# Designing a helical minibinder against a Bacteroidota cation transporter

The binder covers an exposed patch on a cation transporter from Bacteroidota, in a sequence that may be only one domain of the protein. The patch is mostly the face of a β-sheet, bordered by loops and part of a helix. Structures and effects here are all computed: each effect comes from comparing how a structure prediction model rates the interfaces, and nothing has been measured.

Target sequence: MILQATPSEVSLDEVKSKLLDLSEIMKFHDLHVWSLDGNYNVMSVHVRLKQDYKLSEVSDLKEKIRYRLHEESIEHVTIEIGGKDGGCSYGKSKI

Starting binder, 83 residues: MSDMELINMLKEIAKRSQRIIEVAEKMGDREILNQAIPIKETSLMIIKQAIKYAPYGVKIDEFFTNMLFRHALLLERMVKERQ

Backbone model:
Amino acid sequence: MILQATPSEVSLDEVKSKLLDLSEIMKFHDLHVWSLDGNYNVMSVHVRLKQDYKLSEVSDLKEKIRYRLHEESIEHVTIEIGGKDGGCSYGKSKI
Amino acid sequence: MSDMELINMLKEIAKRSQRIIEVAEKMGDREILNQAIPIKETSLMIIKQAIKYAPYGVKIDEFFTNMLFRHALLLERMVKERQ
Repeated sequence: MILQATPSEVSLDEVKSKLLDLSEIMKFHDLHVWSLDGNYNVMSVHVRLKQDYKLSEVSDLKEKIRYRLHEESIEHVTIEIGGKDGGCSYGKSKI
Repeated sequence: MSDMELINMLKEIAKRSQRIIEVAEKMGDREILNQAIPIKETSLMIIKQAIKYAPYGVKIDEFFTNMLFRHALLLERMVKERQ
């Protein structure tokens, strides 16, 4: 088994662009992309939102992020929503 | 597994990942570091969110947690073999 820091099939530039294209997102930090067990590409990221959205809106946003990043060959995204220090609204059925 | 069992598993993943980070830093192994650090951070992120959102019925992804654990064990073996 070969372990790699950033999978060759993942464009970090495209990933970052797709995140910032979402109007709800102000910025992100601590973005990591890596591969589990070969070809299962995963990502973690901290996201700051432009405003204090409702739980349902945050849940919808997380699903939108996951869908868009799946287009970039990312199978799982762990998303931390941060505000002034720990963002307020979460409504996800999975973490 | 229950969420409590998964939280305990994630804590173990974070502890192992921290030890892997320490050894990999001494070895100068950036490939292992670049994978162990996000495994540790992701495990802690999941624990934090699981505790915060348990009252809302949010559940931990058991499949992903198992994959994180398998990856941490693989990195641990690689560090031992490369020492």

The target's strands offer a mixed surface: aromatic Trp34, histidines His32, His46 and His76, small polar Ser44 and Thr78, greasy Val42, and acidic Glu80. Around them lie the loop residues Met1 to Ala5, Leu36 and Tyr40, and Leu55 on a helix. In the starting model, the binder's helix 2 crosses the strands, with Lys48 in a salt bridge to Glu80. Helix 3 covers the Leu36 and Tyr40 side, led by Phe63, Phe64 and Met67.

## 1. Glu41→Ala

If we introduce Glu41→Ala, what we should see is tighter binding, according to the prediction. Position 41 is on the binder's helix 2, where the glutamate hydrogen-bonds to target His32. Alanine gives that up and makes only slight contact with the histidine. Next door, binder Thr42 now packs against target Trp34 and Ser44 and hydrogen-bonds to Ser44. A plausible reading is that a small, uncharged residue lets this stretch of helix fit better, which outweighs the lost bond. Ala41 is carried forward.

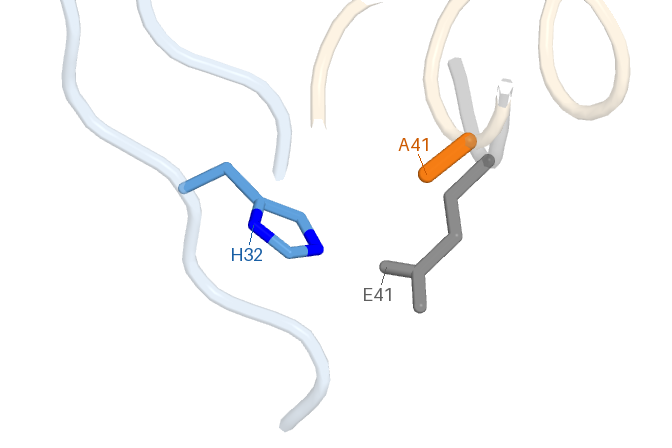
Close-up of Glu41→Ala beside target His32, with the old side chain in gray, the new one in orange and the target residue in blue. Throughout, dashed lines are the polar contacts of just the one model drawn; the discussion ignores those that don't recur across predictions.

## 2. Ile39→Lys

Ile39→Lys in the binder: likely a better binder than the best design so far. This helix 2 isoleucine packs on target Trp34, whereas the lysine only grazes Trp34 and Leu36. The gains are at other binder positions: Gln35 hydrogen-bonds to the backbone of target Ser35, Ala41 packs on His32, and Ile46 reaches Thr78. Met45 loses its contact with Thr78. The lysine's own contacts don't explain the improvement; perhaps a charged side chain is simply more comfortable than a greasy one at a spot with so little contact. Lys39 joins Ala41 in the best design so far.

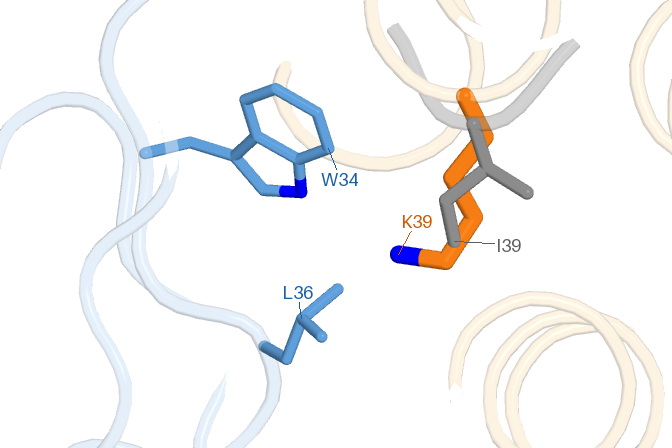
Close-up of Ile39→Lys, with target Trp34 and Leu36.

## 3. Tyr56→Leu

Computed for Tyr56→Leu: much weaker binding to the target. Tyr56 lies further along helix 2 and packs on target Leu55, and the leucine still does. What disappears is elsewhere: Ala41 leaves His32, and Thr42 loses both its packing on Ser44 and its hydrogen bond there. Met45 regains Thr78, which doesn't make up for it. Leucine is smaller and lacks the aromatic ring, so it probably fills this edge of the interface less well. Tyr56 stays.

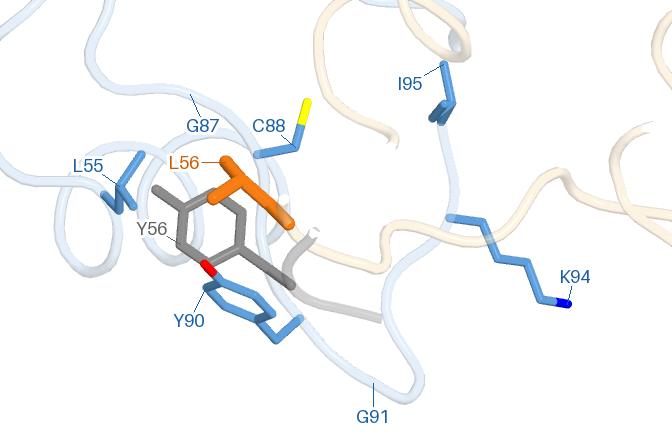
Close-up of Tyr56→Leu, with target residues including Leu55, Tyr90 and Lys94.

## 4. His71→Ile

The His71→Ile design's predicted affinity for the target drops sharply. Position 71 is on the binder's helix 3, and both the histidine and the isoleucine pack on target Leu36. Met45 even picks up a contact with Asp30, while Gln35 loses its hydrogen bond to the backbone of Ser35. Greasy contact with Leu36 is evidently not enough; the loss may reflect isoleucine's lack of any polar group, though the contacts only hint at this. His71 is kept.

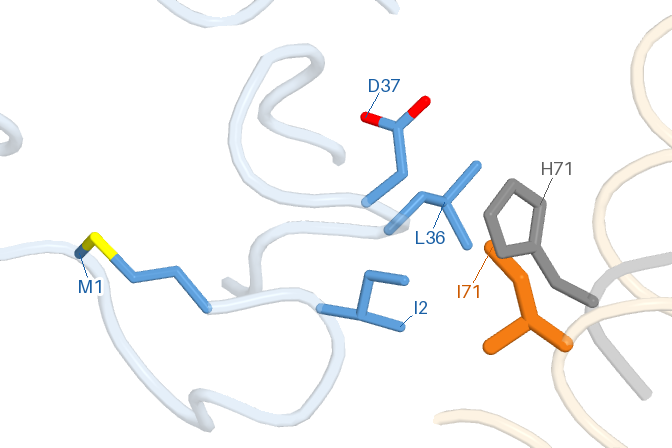
Close-up of His71→Ile, with target Met1, Ile2, Leu36 and Asp37.

## 5. Lys48→Leu

If we introduce Lys48→Leu, what we should see is far looser binding, on the model's reckoning. Lys48 sits mid-interface on helix 2, where its positive charge pairs with the negative charge of target Glu80. With leucine there, the model no longer settles on a trustworthy placement, so no replacement contacts can be read. The likely reason is that leucine carries no charge to answer the glutamate. The lysine remains in the best design so far.

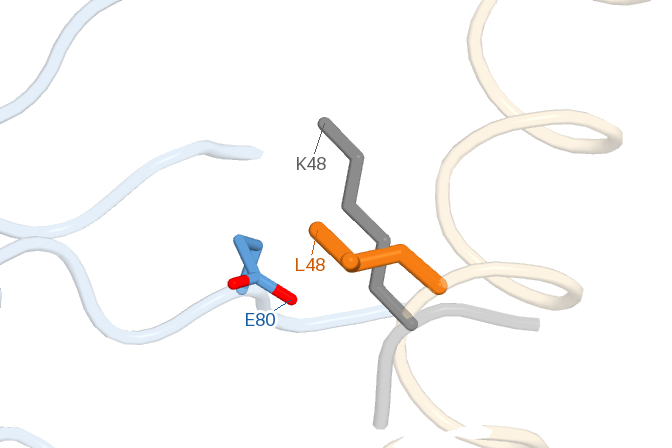
Close-up of Lys48→Leu, with target Glu80.

## 6. Asp61→Gln

Asp61→Gln in the binder: likely a much poorer binder than the best design so far. Asp61 is in the loop leading into helix 3 and hydrogen-bonds to target His76. Glutamine is also polar, but the model finds no reliable position for it against the target. Glutamine is longer and has no negative charge, and either difference could disturb the pairing with the histidine. The aspartate is retained.

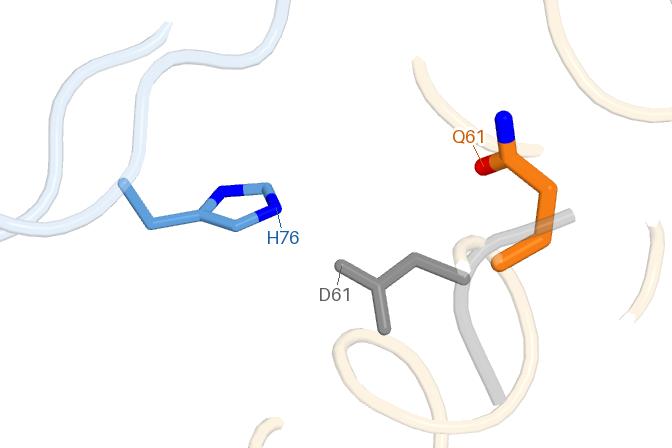
Close-up of Asp61→Gln, with target His76 and the variant laid onto the earlier design's pose.

## 7. Ile32→Leu

Computed for Ile32→Leu: much weaker binding to the target. This is a subtle swap on helix 2, between two greasy residues of the same size but different branching. Neither one keeps a lasting contact with the target, and the only recorded shift is a gain, Met45 packing on Thr78. The interface contacts therefore don't explain the drop. One possibility is that the changed shape disturbs packing inside the binder. Ile32 stays.

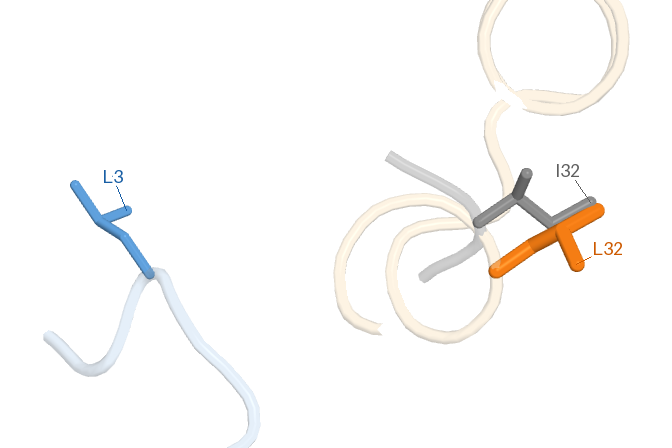
Close-up of Ile32→Leu, with target Leu3.

## 8. Phe64→Ser

The Phe64→Ser design's affinity for the target is predicted to fall steeply. On helix 3, Phe64 packs against target Tyr40, Val42 and His76, joining the two helices' footprint over the sheet. With serine, the model offers no dependable pose. Serine is small and polar, so it probably cannot fill the space that the aromatic ring occupies. Phe64 is kept.

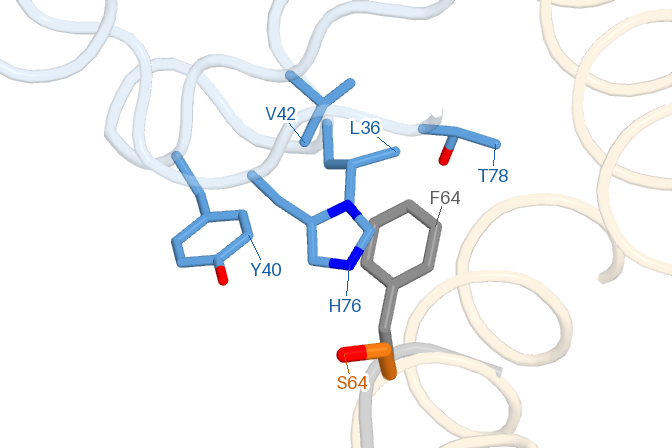
Close-up of Phe64→Ser, with target Leu36, Tyr40, Val42, His76 and Thr78 and the variant laid onto the earlier design's pose.

## 9. Thr42→Tyr

If we introduce Thr42→Tyr, what we should see is far looser binding, as modelled. Thr42 is in the middle of helix 2's contact face. It packs on target Trp34, Ser44 and Thr78, and hydrogen-bonds to Ser44. Tyrosine also has a hydroxyl group, yet its placement can't be modelled with confidence. Its bulk is the likely problem, since threonine already touches three target residues at close quarters. The threonine remains.

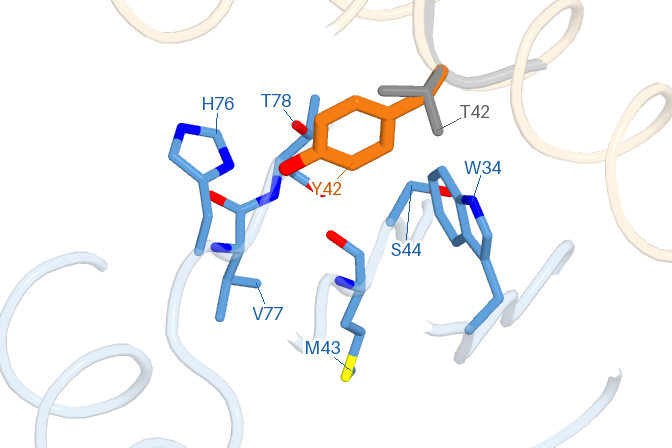
Close-up of Thr42→Tyr, with target residues including Trp34, Ser44 and Thr78 and the variant laid onto the earlier design's pose.

## 10. Arg82→Asp

Arg82→Asp in the binder: likely a much poorer binder than the best design so far. Position 82 is near the end of helix 3, and neither side chain holds a steady contact with the target. Yet three contacts vanish elsewhere: Ala41 on His32, Gln49's hydrogen bond to the backbone of Ile81, and Asp61's to His76. Swapping a positive charge for a negative one may act at a distance or within the binder, but the contacts don't show how. Arg82 stays.

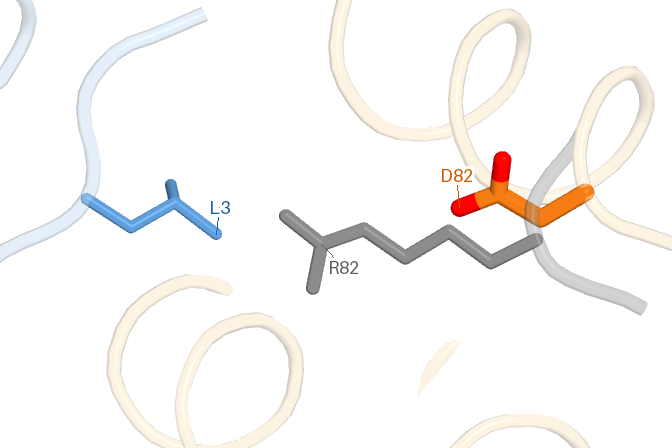
Close-up of Arg82→Asp, with target Leu3.

## 11. Lys48→Arg

Computed for Lys48→Arg: tighter binding to the target. The change returns to the helix 2 position facing Glu80, this time keeping the positive charge. Arginine holds the same salt bridge, and Met45 gains packing on Asp30. Arginine's larger, flat charged group can form more hydrogen bonds than lysine's, which may make it the better partner for an acidic residue. The best design so far now carries Ala41, Lys39 and Arg48.

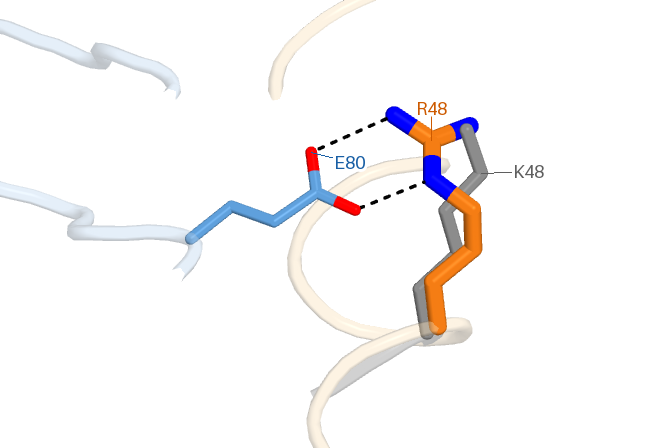
Close-up of Lys48→Arg, with target Glu80.

## 12. Phe64→Trp

The Phe64→Trp design's affinity for the target is predicted to hold about steady. In the current model, Phe64 packs on target Val42 and His76. Tryptophan keeps both, adds Leu36, and hydrogen-bonds to Thr78. Against that, Asp61 loses its hydrogen bond to His76. The gains and the loss may roughly cancel, with a large aromatic ring present either way. With no clear advantage, the change is not adopted, and Phe64 remains.

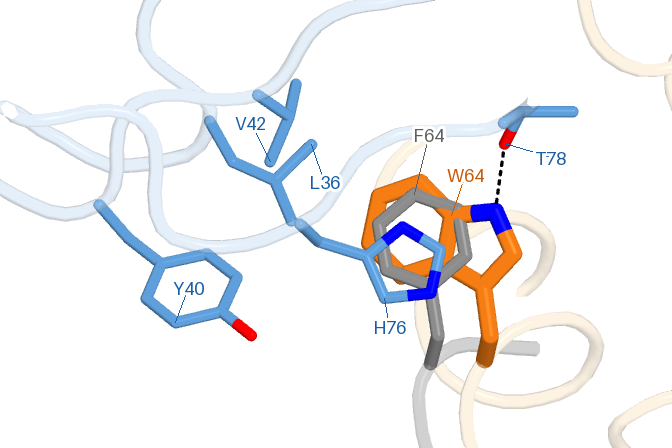
Close-up of Phe64→Trp, with target Leu36, Tyr40, Val42, His76 and Thr78.

## 13. Pro38→Thr

If we introduce Pro38→Thr, what we should see is far looser binding, by the model's estimate. Pro38 is on helix 2 and packs on target His32 and Trp34, and threonine touches the same pair. The losses are around it: Asn34 leaves Ala5, Gln35 loses its hydrogen bond to the backbone of Ser35, and Ala41 leaves His32. Proline's ring makes it more rigid than threonine, so the swap may loosen how this part of the helix is held. Pro38 is kept.

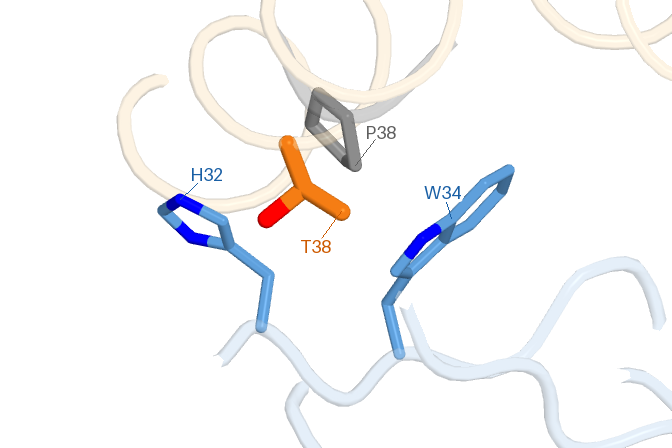
Close-up of Pro38→Thr, with target His32 and Trp34.

## 14. Phe64→Ala

Phe64→Ala in the binder: likely a much poorer binder than the best design so far. The phenylalanine's packing on target Val42 and His76 has no counterpart here, because the model gives no confident placement for the alanine design. Alanine is nonpolar, like phenylalanine, so polarity is not the issue; the missing bulk probably is. Phe64 stays.

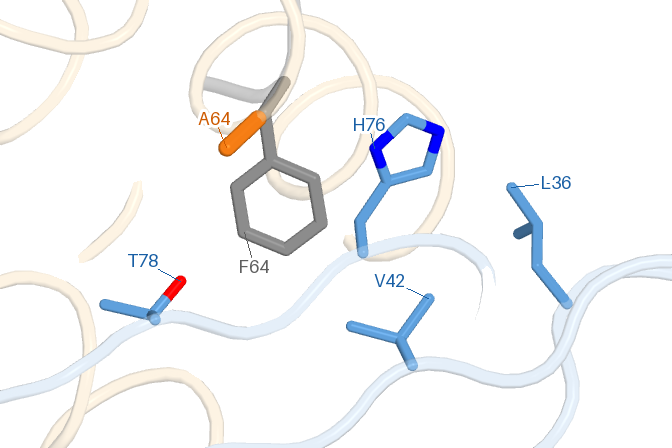
Close-up of Phe64→Ala, with target Leu36, Val42, His76 and Thr78.

## 15. Arg48→Glu

Computed for Arg48→Glu: much weaker binding to the target. The salt bridge to target Glu80 is replaced by two negative charges near each other, which should repel. Some contacts appear, with Met45 packing on His46 and Thr78, and Gln49 hydrogen-bonding to Lys62. Others go: Gln35's bond to the backbone of Ser35, Ala41's packing on His32, and Thr42's on Ser44. Arg48 remains.

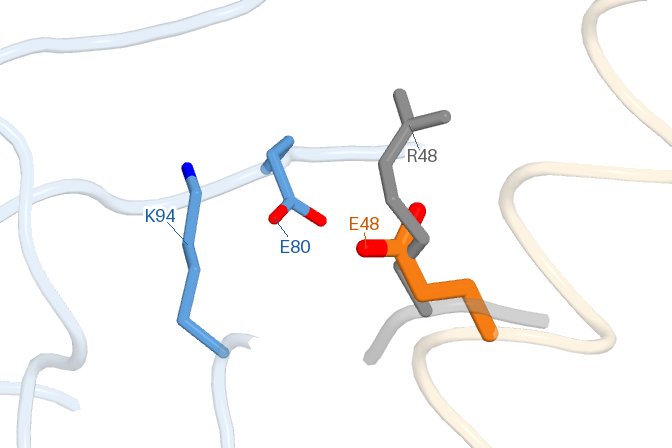
Close-up of Arg48→Glu, with target Glu80 and Lys94.

## 16. Met45→Asn

The Met45→Asn design's affinity for the target is predicted to fall steeply. On helix 2, Met45 packs on target Asp30, Ser44, Val45 and Glu80. Asparagine keeps Glu80 and touches Thr78, but drops the other three. Arg48 gains a hydrogen bond to His46, while Gln49 loses its bond to the backbone of Ile81. Asparagine is shorter and more polar, so it probably covers this mixed surface less well. Met45 is retained.

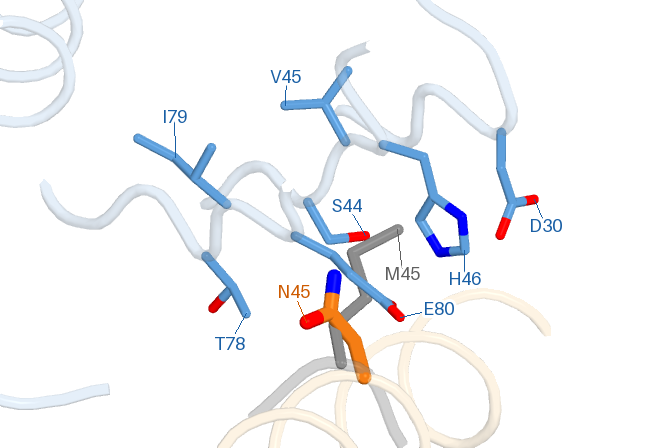
Close-up of Met45→Asn, with target residues including Asp30, Ser44, Val45 and Glu80.

## The best design overall

The best design is the starting binder with Ile39→Lys/Glu41→Ala/Lys48→Arg. It is predicted to bind far better than the start, and its modelled interface is confident.

Final binder sequence: MSDMELINMLKEIAKRSQRIIEVAEKMGDREILNQAIPKKATSLMIIRQAIKYAPYGVKIDEFFTNMLFRHALLLERMVKERQ

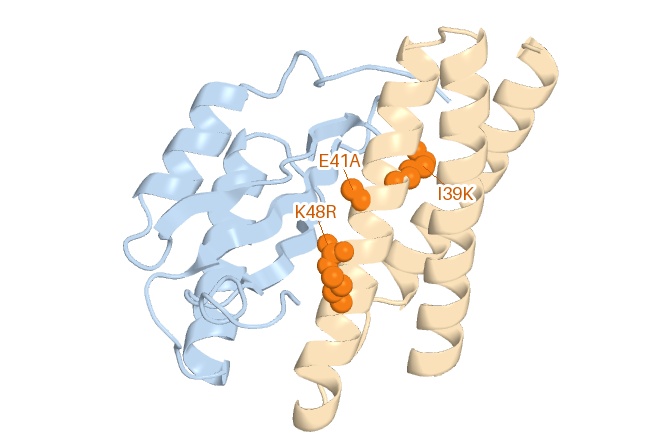
The whole final complex, with the target in pale blue, the binder in pale orange and the side chains that differ from the start as orange spheres.

## What this target wants from a binder

The predictions favor a positive charge opposite target Glu80. At binder position 48, arginine does better than lysine, while neutral leucine and negative glutamate both do much worse. They also favor a large aromatic side chain at 64, over Val42 and His76: phenylalanine and tryptophan come out about even, and serine and alanine fail badly.

Along helix 2, the modelled interface prefers compact residues where it runs close to the strands. Alanine beats glutamate at 41, and threonine is far better than tyrosine at 42. Position 45 favors the long, flexible methionine over asparagine, and 38 favors proline over threonine. At 39, lysine beats isoleucine, though its contacts don't say why.

At the edges, the predictions support Tyr56 near Leu55, His71 near Leu36 and Asp61 beside His76. Each was tested with only one replacement, so the exact requirement is uncertain. Gln35 and Gln49 hydrogen-bond to the target's strand backbone and look worth keeping, but neither was varied.

The changes to avoid are losing or reversing the charge at 48, shrinking 64, and crowding 42. Positions without steady target contact need care too: Ile32→Leu and Arg82→Asp are both predicted to be costly, for reasons the interface does not reveal.